The target is the bacterial mRNA interferase MazF.

Target sequence: MSWRRFDIYLVNPEAALAEGHKGRPCVIVSPDEMNVQINTVIVAPLTTRGRAYPTRIPCHVAGKDSFIVLDQLRTVEKSRLTRRLGRLPQPSQVLLLEALAELFAE

Starting nanobody sequence: EVQLVESGGGLVQPGGSLTLSCAASGFTSGPLLMAWYRQAPGKKRELVAGISLRGTTFYMDSVKGRFTISRDNAKNSVYLQMNSLRAEDTAVYYCAAYGPAGDIWRDYWGQGTLVTVSS

Backbone model:
């Protein structure tokens, strides 16, 4: 039950709830070695809106078709990961890692 | 229009082999991912194997070492070599692909091909 790469969490900051904002589902993309050692993780948000682009990876999670938004990576504190929603299916894990490798390739 | 056409299903004895083929057409460029899923009667559809455009493969645990996925990017085709077949492999096998057709990026599915493993 540690914060594992490819787990999907609701990221739910207190200030956003006070302002009526809802939490946003995000997938952990940082490696597990980092995830166990420091107080933050790197996440990519999920969205049901918009068009697919090469930096938007399709996934089906919790009965919904979504996209992983790789152009919006964020570092978040672990305390903001409030509820585990599931885990990214293996096909999406493969596409995610390939897209990240391409994004940061020379 | 995107079309996925599976072939190669049939009746085979336990321990036997089959090769499934799926030809994809209608994509603007080659699909980023092609995969085989299967659905046995009364069970949920499950991923069997997949292969990315870059050649990265992945398999469900119960088929590792027995099934091999490959693709021919020039033909937009994917193949599943199934060896050492068991009764539990009996299912309708579906080809799936993700990729662009015009400006649309989505999953596409074939109609399925039946594999029956029985003595």
């Amino acid at each position: 039950m540690s914060w594992r790469r490819f787990d999907i969490y609701l990221v739910n900051p207190e200030a956003a709830l006070a302002e009526g904002h809802k939490g946003r589902p995000c997938v952990i993309v940082s490696p597990d070695e980092m995830n166990v050692q420091i107080n933050t993780v790197i996440v990519a948000p999920l969205t049901t809106r918009g068009r697919a682009y090469p930096t938007r990876i399709p996934c089906h999670v919790a009965g919904k078709d979504s996209f992983i938004v790789l152009d919006q990576l964020r570092t978040v504190e672990k305390s903001r990961l409030t509820r585990r929603l599931g885990r990214l299916p293996q096909p999406s894990q493969v596409l995610l890692l390939e897209a990240l490798a391409e994004l940061f390739a020379e | 229009e995107v079309q996925l056409v599976e072939s190669g299903g049939g009746l085979v004895q336990p321990g036997g082999s089959l090769t499934l083929s799926c030809a994809a057409s209608g994509f603007t460029s080659g699909p980023l991912l092609m995969a085989w899923y299967r659905q046995a009667p009364g069970k949920k559809r499950e991923l069997v194997a997949g292969i990315s455009l870059r050649g990265t493969t992945f398999y469900m645990d119960s088929v590792k070492g027995r099934f091999t996925i490959s693709r021919d990017n020039a033909k937009n085709s994917v193949y599943l070599q199934m060896n050492s077949l068991r009764a539990e492999d009996t299912a309708v096998y579906y080809c799936a692909a993700y990729g662009p057709a015009g400006d649309i990026w989505r999953d596409y599915w074939g109609q399925g091909t039946l594999v029956t493993v029985s003595s």

Every structure here, and every gain, loss or tie, is a computed estimate rather than a measurement.

## Design 1: positions 33, 54, 59 and 105

Numbering sequentially along each chain, we change the nanobody's leucine 33 to phenylalanine, arginine 54 to glycine, tyrosine 59 to asparagine and tryptophan 105 to leucine. This ranks worse than its parent, the best design so far, which for now is the starting sequence.

In the parent, Leu33 rests against the target's Pro91 and Leu95, while Arg54 lies along target Glu98 and forms a salt bridge with Glu102. Glycine cannot keep that charge pair, but with four replacements and no reliable model of the new complex, we cannot assign blame.

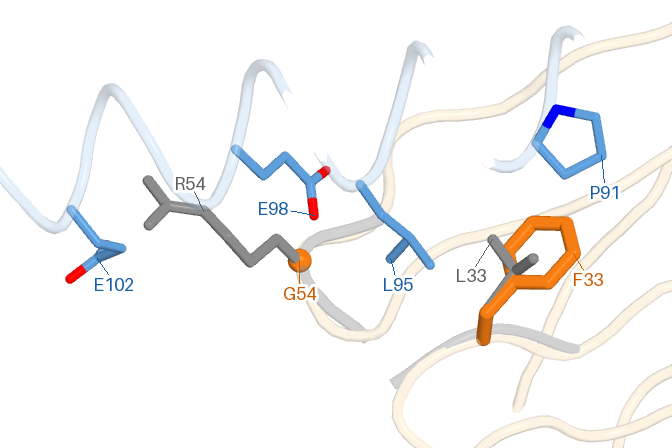
Leucine 33 to phenylalanine and arginine 54 to glycine are overlaid on the parent's pose, with old side chains gray, new ones orange, and target Pro91, Leu95, Glu98 and Glu102 blue. In every panel, a dashed line is a polar contact in that particular model; the description keeps to bonds found in a majority of the models.

## Design 2: position 105

Changing tryptophan 105 to phenylalanine alone gives a poorer predicted binder. The tryptophan, in the CDR3 loop, leans on target Ala52. A smaller ring may cover that spot less well in this setting, though the variant's placement is uncertain.

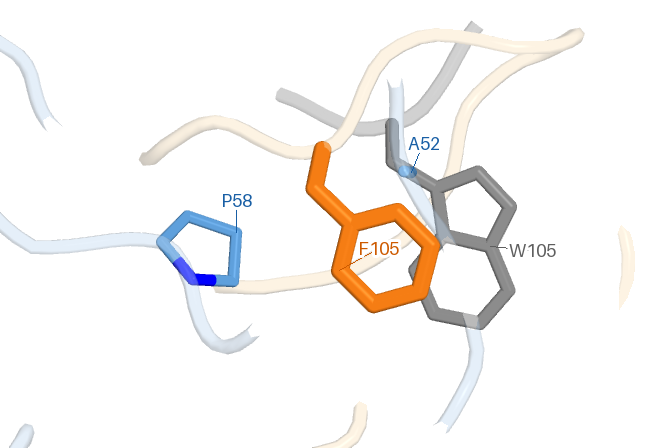
Tryptophan 105 to phenylalanine is shown with target Ala52 and Pro58.

## Design 3: positions 32, 33, 54 and 103

Next come leucine 32 to glycine, leucine 33 to arginine, arginine 54 to threonine and aspartate 103 to serine. Predicted affinity is lower. No dependable pose emerges, but the parent suggests two costs: a charge arrives at the target's nonpolar Pro91 and Leu95, and the partner of its Glu102 disappears.

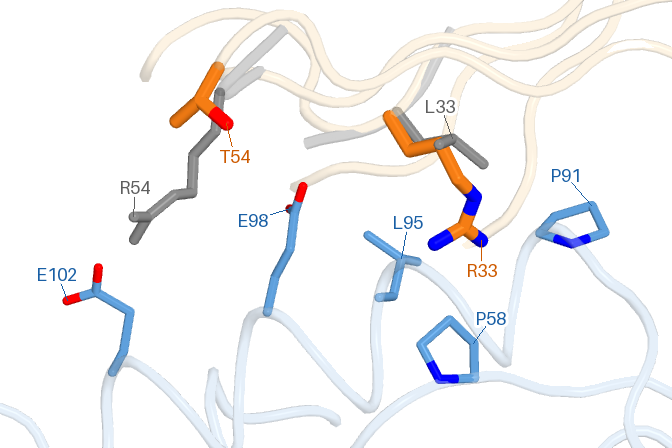
Leucine 33 to arginine and arginine 54 to threonine are laid onto the parent's pose beside target Pro91, Leu95, Glu98 and Glu102.

## Design 4: position 105

With tryptophan 105 to serine, the design ranks about level with the parent, which we keep. Serine only grazes target Ala52, Pro58 and Phe67, and the binder's Asp107 now sits near the like-charged target Asp65. The large ring apparently contributes little here. The contacts don't explain why serine is tolerated when phenylalanine is not.

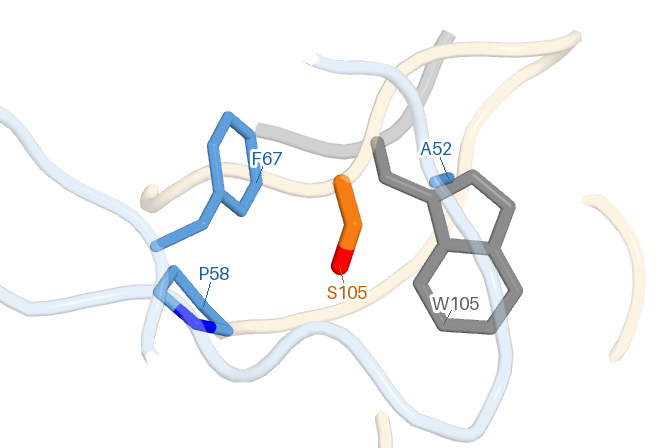
Tryptophan 105 to serine appears with target Ala52, Pro58 and Phe67.

## Design 5: positions 33, 56, 58 and 103

This design combines leucine 33 to aspartate, threonine 56 to asparagine, phenylalanine 58 to tyrosine and aspartate 103 to glutamine, and it ranks worse. In the parent, Thr56 touches target Val94 and hydrogen-bonds to Glu98, while Phe58 covers the target's Gln90, Pro91 and Val94. The new arrangement is unresolved. Burying a carboxylate where Leu33 sat is a plausible cost, since charged groups give up water reluctantly.

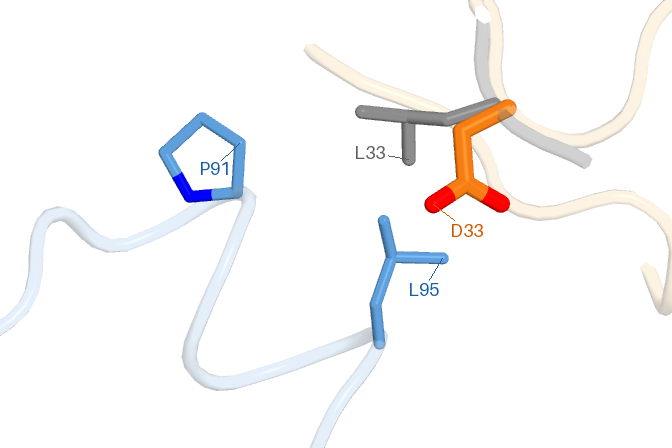
Leucine 33 to aspartate is superimposed on the parent's pose near target Pro91 and Leu95.

## Design 6: position 107

A single replacement, aspartate 107 to leucine, lowers predicted affinity. The aspartate has no lasting contact with MazF in this parent, and the variant cannot be placed reliably, so the contacts offer no explanation.

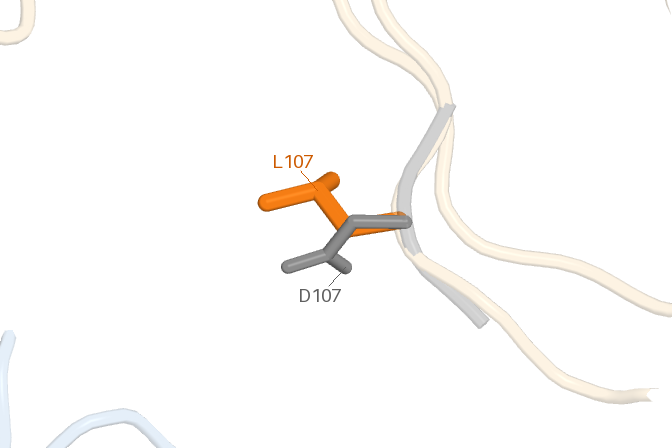
Aspartate 107 to leucine is overlaid on the parent's pose, with no target residue near enough to draw.

## Design 7: positions 32, 100, 103 and 105

Now take leucine 32 to arginine, proline 100 to valine, aspartate 103 to glycine and tryptophan 105 to phenylalanine. The result is a far better predicted binder and becomes the parent, carrying all four replacements forward.

Where Leu32 only brushed target Leu95, Arg32 forms a salt bridge with target Glu102. Gly103 makes a backbone-to-backbone hydrogen bond with target Ala52, perhaps because glycine allows the loop new conformations. Phe105 leaves that alanine for a hydrophobic patch formed by target Ile57, Pro58 and Leu95. Val100, like the proline, makes no consistent contact.

The pose also shifts: the binder's Leu33 picks up target Val94, and its Tyr98 moves from target Pro58 to Pro91. No single replacement can claim the gain. Notice that Phe105 alone ranks worse in design 2, so its effect seems to depend on its surroundings.

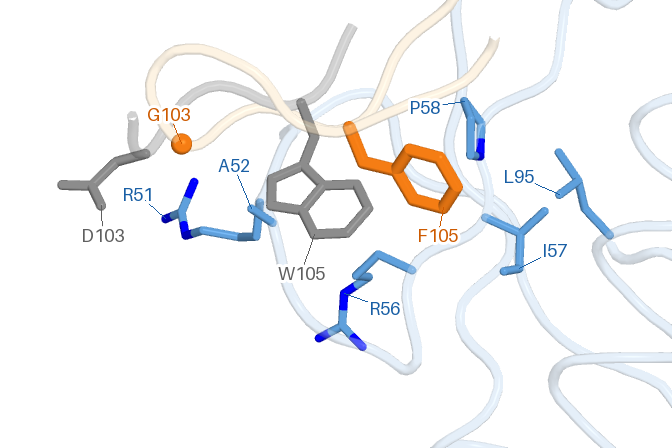
Tryptophan 105 to phenylalanine and aspartate 103 to glycine are shown with target Ala52, Ile57, Pro58 and Leu95.

## Design 8: position 105

From the new parent, phenylalanine 105 to aspartate leaves predicted affinity about the same, and is not kept. Aspartate touches target Ala52 and Pro58, giving up Ile57 and Leu95. The binder also loses its Arg32 salt bridge and Gly103 hydrogen bond, while its Val100 reaches target Ala52. That contact may compensate a little, but it hardly explains a tie.

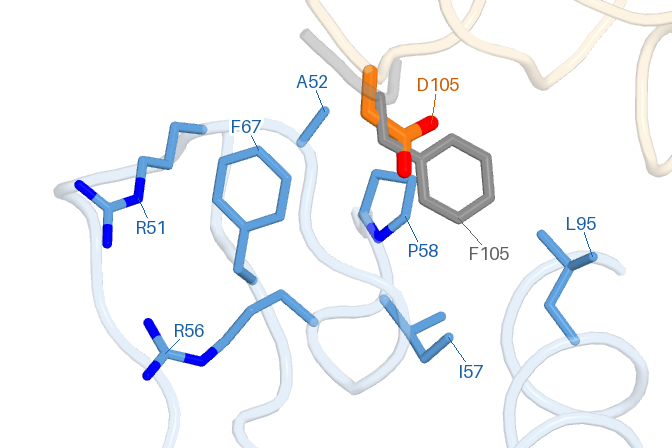
Phenylalanine 105 to aspartate appears among target Ala52, Ile57, Pro58, Phe67 and Leu95.

## Design 9: position 107

We meet aspartate 107 to leucine again, and this time the ranking is essentially unchanged. In this parent, Asp107 lies against target His60 and hydrogen-bonds to it. Leucine loses both interactions, while the binder's Tyr98 regains target Pro58. The hydrogen bond looks dispensable, though the parent keeps its aspartate.

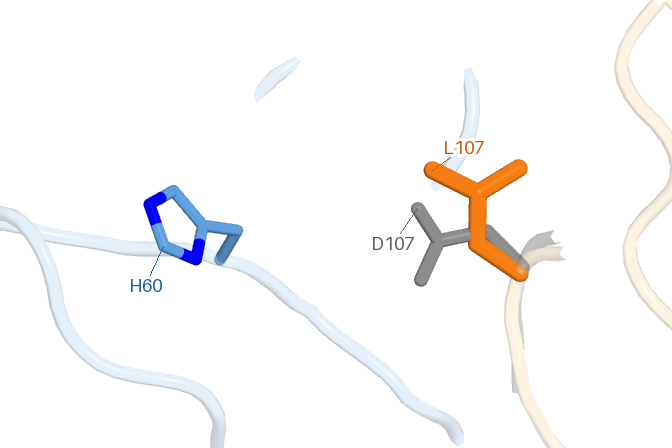
Aspartate 107 to leucine is shown beside target His60.

## Design 10: positions 32, 52, 104 and 105

Here we have arginine 32 to asparagine, serine 52 to aspartate, isoleucine 104 to glutamate and phenylalanine 105 to valine. Predicted affinity is far lower. Lacking a trustworthy pose, we reason from the parent, whose Ser52 hydrogen-bonds to target Glu98 and whose Arg32 pairs with target Glu102. Removing a positive charge and adding two negative ones probably suits that acidic helix badly.

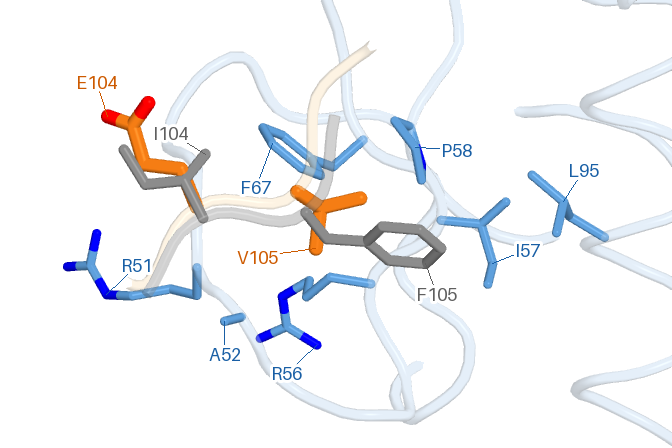
Phenylalanine 105 to valine and isoleucine 104 to glutamate are laid onto the parent's pose near target Ala52, Ile57, Pro58 and Phe67.

## Design 11: positions 30, 57, 105 and 107

Together, glycine 30 to serine, threonine 57 to arginine, phenylalanine 105 to aspartate and aspartate 107 to glutamine give a comparable predicted binder, so the parent stays. Binder positions 30 and 57 make no regular contact before or after. Asp105 meets target Ala52, Pro58 and Phe67, and Gln107 lets go of target His60. As in design 8, the binder's Val100 gains target Ala52 while the bonds from its Arg32 and Gly103 vanish.

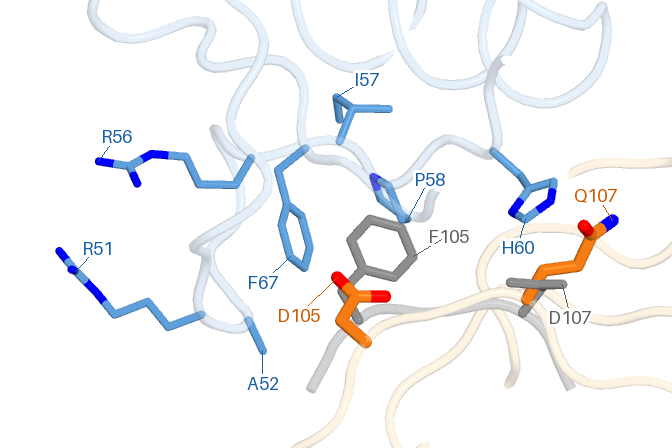
Phenylalanine 105 to aspartate and aspartate 107 to glutamine appear with target Ala52, Pro58, His60 and Phe67.

## Design 12: position 58

Changing only phenylalanine 58 to histidine makes a far poorer predicted binder. The parent's phenyl ring lies across target Gln90, Pro91 and Val94. Histidine is smaller and more polar, so it probably matches this largely nonpolar surface less well. Its own placement is uncertain, but here we can tie a large loss to one position.

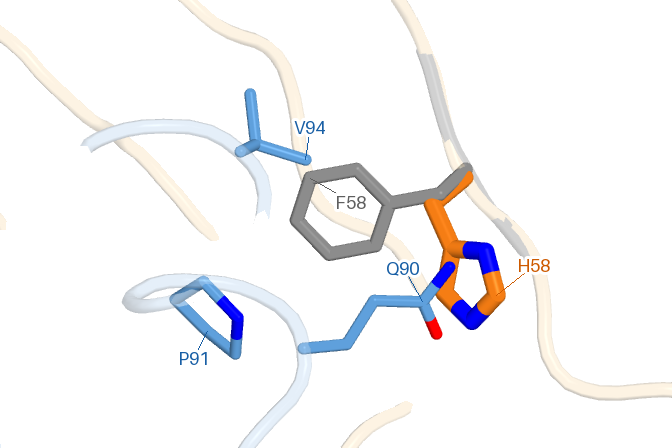
Phenylalanine 58 to histidine is overlaid on the parent's pose against target Gln90, Pro91 and Val94.

## Design 13: position 105

With phenylalanine 105 to tyrosine, the design ranks worse. The ring keeps target Ile57 and Pro58 but exchanges Leu95 for Arg56. At target Ala52, the binder loses its Gly103 hydrogen bond and gains a contact from Val100. The added hydroxyl may steer the ring into a less favorable position. Lost contacts alone cannot be the reason, since aspartate sheds the same ones and ties.

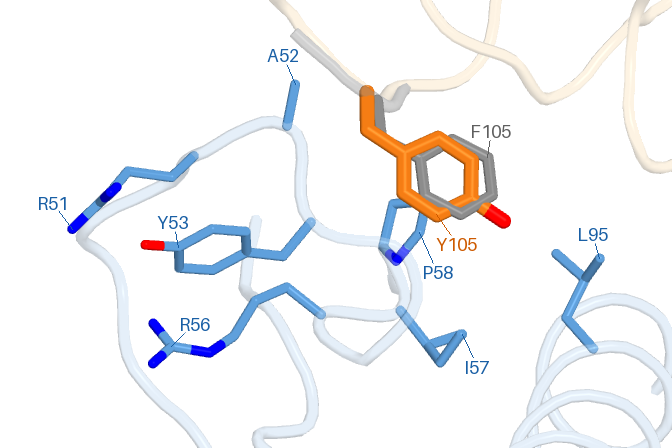
Phenylalanine 105 to tyrosine is shown with target Ala52, Arg56, Ile57, Pro58 and Leu95.

## Design 14: positions 33, 52, 58 and 104

The replacements are leucine 33 to glutamate, serine 52 to arginine, phenylalanine 58 to leucine and isoleucine 104 to asparagine. This ranks far worse, and no convincing complex is modelled. The parent's Leu33, Ser52 and Phe58 all meet the target helix running through Pro91, Val94 and Glu98. A buried charge at 33, crowding at 52 and the missing ring at 58 could each contribute.

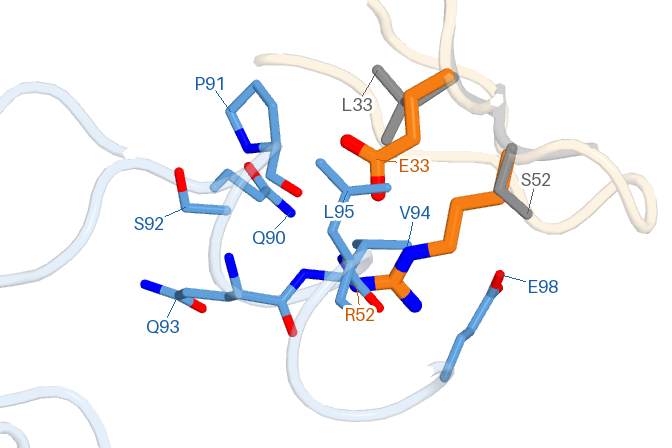
Leucine 33 to glutamate and serine 52 to arginine are superimposed on the parent's pose by target Pro91, Val94, Leu95 and Glu98.

## Design 15: positions 100, 102, 105 and 107

Within CDR3, we change valine 100 to isoleucine, glycine 102 to arginine, phenylalanine 105 to aspartate and aspartate 107 to glutamine. Predicted affinity holds roughly steady, and nothing is carried forward. Ile100 touches target Ala52, Asp105 touches target Ala52 and Pro58, and neither Arg102 nor Gln107 settles on MazF. The binder's Arg32 and Gly103 lose their bonds again, suggesting that this loop has more than one workable arrangement.

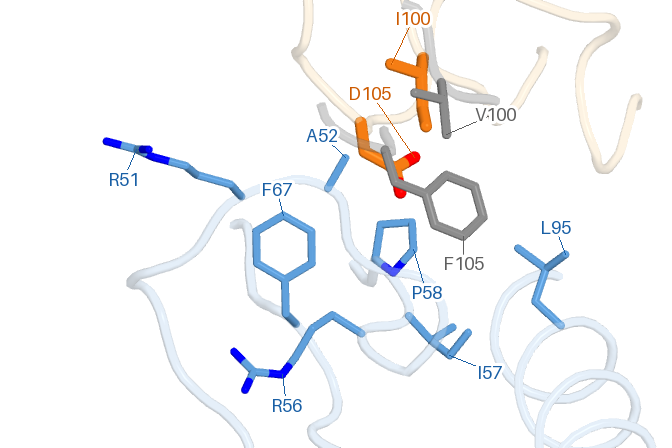
Phenylalanine 105 to aspartate and valine 100 to isoleucine appear with target Ala52, Ile57, Pro58 and Leu95.

## Design 16: positions 32, 33, 98 and 105

Consider arginine 32 to tryptophan, leucine 33 to tyrosine, tyrosine 98 to valine and phenylalanine 105 to tryptophan. We get a much poorer predicted binder. In the parent, Leu33, Tyr98 and Phe105 converge on target Leu95. Resizing all three may spoil their fit, and Trp32 cannot form a salt bridge with target Glu102. The variant's pose is too uncertain to check either idea.

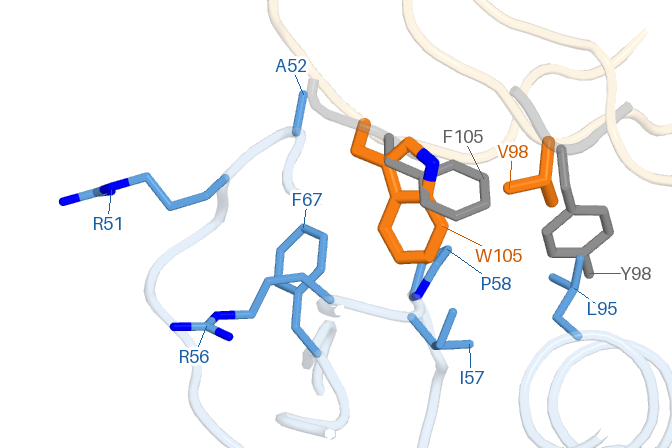
Phenylalanine 105 to tryptophan and tyrosine 98 to valine are laid onto the parent's pose near target Ile57, Pro58 and Leu95.

## Design 17: positions 54, 102, 105 and 107

This design carries arginine 54 to alanine, glycine 102 to arginine, phenylalanine 105 to aspartate and aspartate 107 to glutamine. It ranks about even with the parent, which stays. Arg54 lies against target Glu98, which alanine scarcely reaches, so the long side chain appears nonessential here. Asp105 again sits on target Ala52 and Pro58, and the bonds from binder positions 32, 103 and 107 are lost.

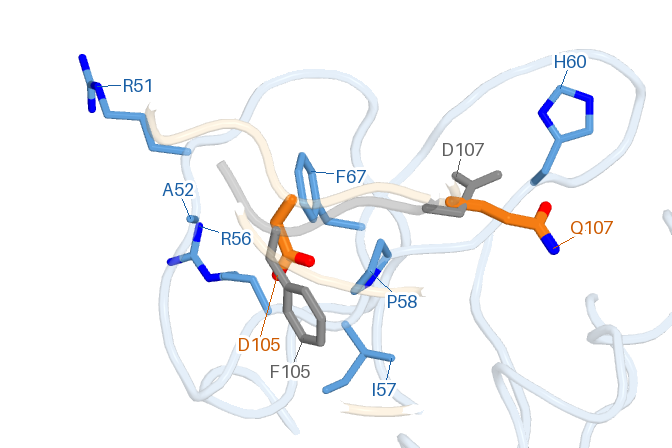
Phenylalanine 105 to aspartate and aspartate 107 to glutamine are shown with target Ala52, Ile57, Pro58 and His60.

## Design 18: positions 33, 52, 58 and 98

After leucine 33 to phenylalanine, serine 52 to phenylalanine, phenylalanine 58 to methionine and tyrosine 98 to valine, predicted affinity is much lower. All four parent residues contact the target helix, three of them at Pro91, and Phe52 cannot supply serine's hydrogen bond to target Glu98. We have no secure pose, but hydrophobicity without the matching shape seems insufficient.

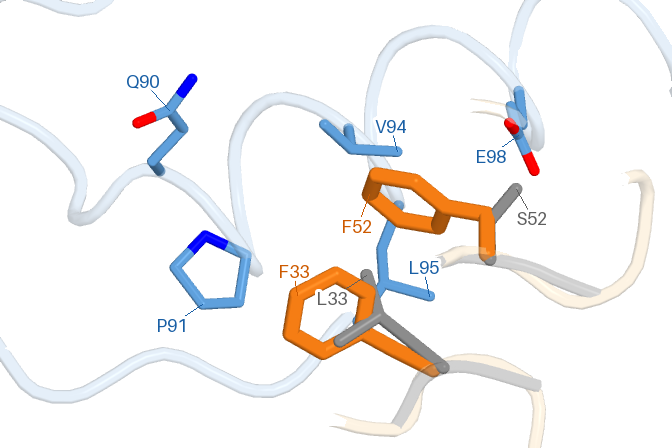
Leucine 33 to phenylalanine and serine 52 to phenylalanine are overlaid on the parent's pose beside target Pro91, Val94, Leu95 and Glu98.

## Design 19: position 30

On its own, glycine 30 to serine ranks better, and the replacement is kept. Neither residue makes a persistent target contact from this spot in CDR1, yet the binder's Phe105 gains a backbone-to-backbone hydrogen bond with target Arg51. Serine may act indirectly by restricting its loop, although the contacts don't show how. The same replacement is part of the tie in design 11, where its companions may mask a benefit.

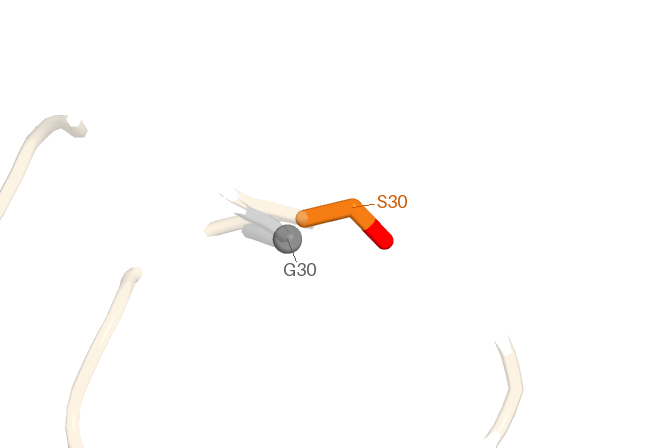
Glycine 30 to serine is shown, with no target residue close enough to draw.

## The resulting nanobody

The best overall is design 19, a far better predicted binder than the start: EVQLVESGGGLVQPGGSLTLSCAASGFTSSPRLMAWYRQAPGKKRELVAGISLRGTTFYMDSVKGRFTISRDNAKNSVYLQMNSLRAEDTAVYYCAAYGVAGGIFRDYWGQGTLVTVSS

It carries glycine 30 to serine, leucine 32 to arginine, proline 100 to valine, aspartate 103 to glycine and tryptophan 105 to phenylalanine.

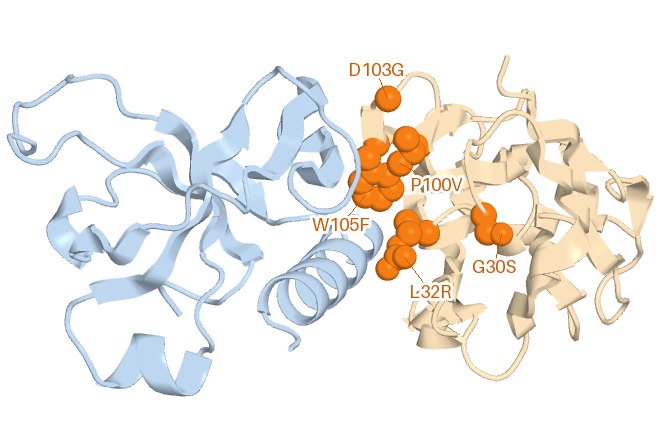
The whole final complex shows MazF in pale blue and the nanobody in pale orange, with side chains that differ from the start as orange spheres.

So what does MazF want from a binder? First, the predictions favor a closely fitted nonpolar surface over the target helix at Pro91, Val94 and Leu95. The binder supplies it with Leu33, Phe58, Tyr98 and the framework's Leu47. The evidence is clearest for phenylalanine at 58, the only one of these changed alone.

Second, they favor polar and positive partners for the acidic part of that helix. The binder's small hydroxyl residues, Ser52 and Thr56, hydrogen-bond to target Glu98. Its Arg32 and Arg54 pair with target Glu102 in the final model, although some designs tie without those bridges.

Third, they favor a CDR3 whose backbone, at Gly103 and Phe105, bonds to target Ala52 and Arg51, with the phenyl ring reaching target Ile57, Pro58 and Leu95. This side is more forgiving: in the shifted pose, aspartate at binder position 105 ties, as does giving up the bond from Asp107 to target His60. Away from direct contact, serine is preferred to glycine at binder position 30.

The predictions argue against histidine at binder position 58 and tyrosine at 105. More tentatively, because these replacements come in groups, they argue against a charge or an aromatic ring at 33, and against acidic or bulky side chains at 52.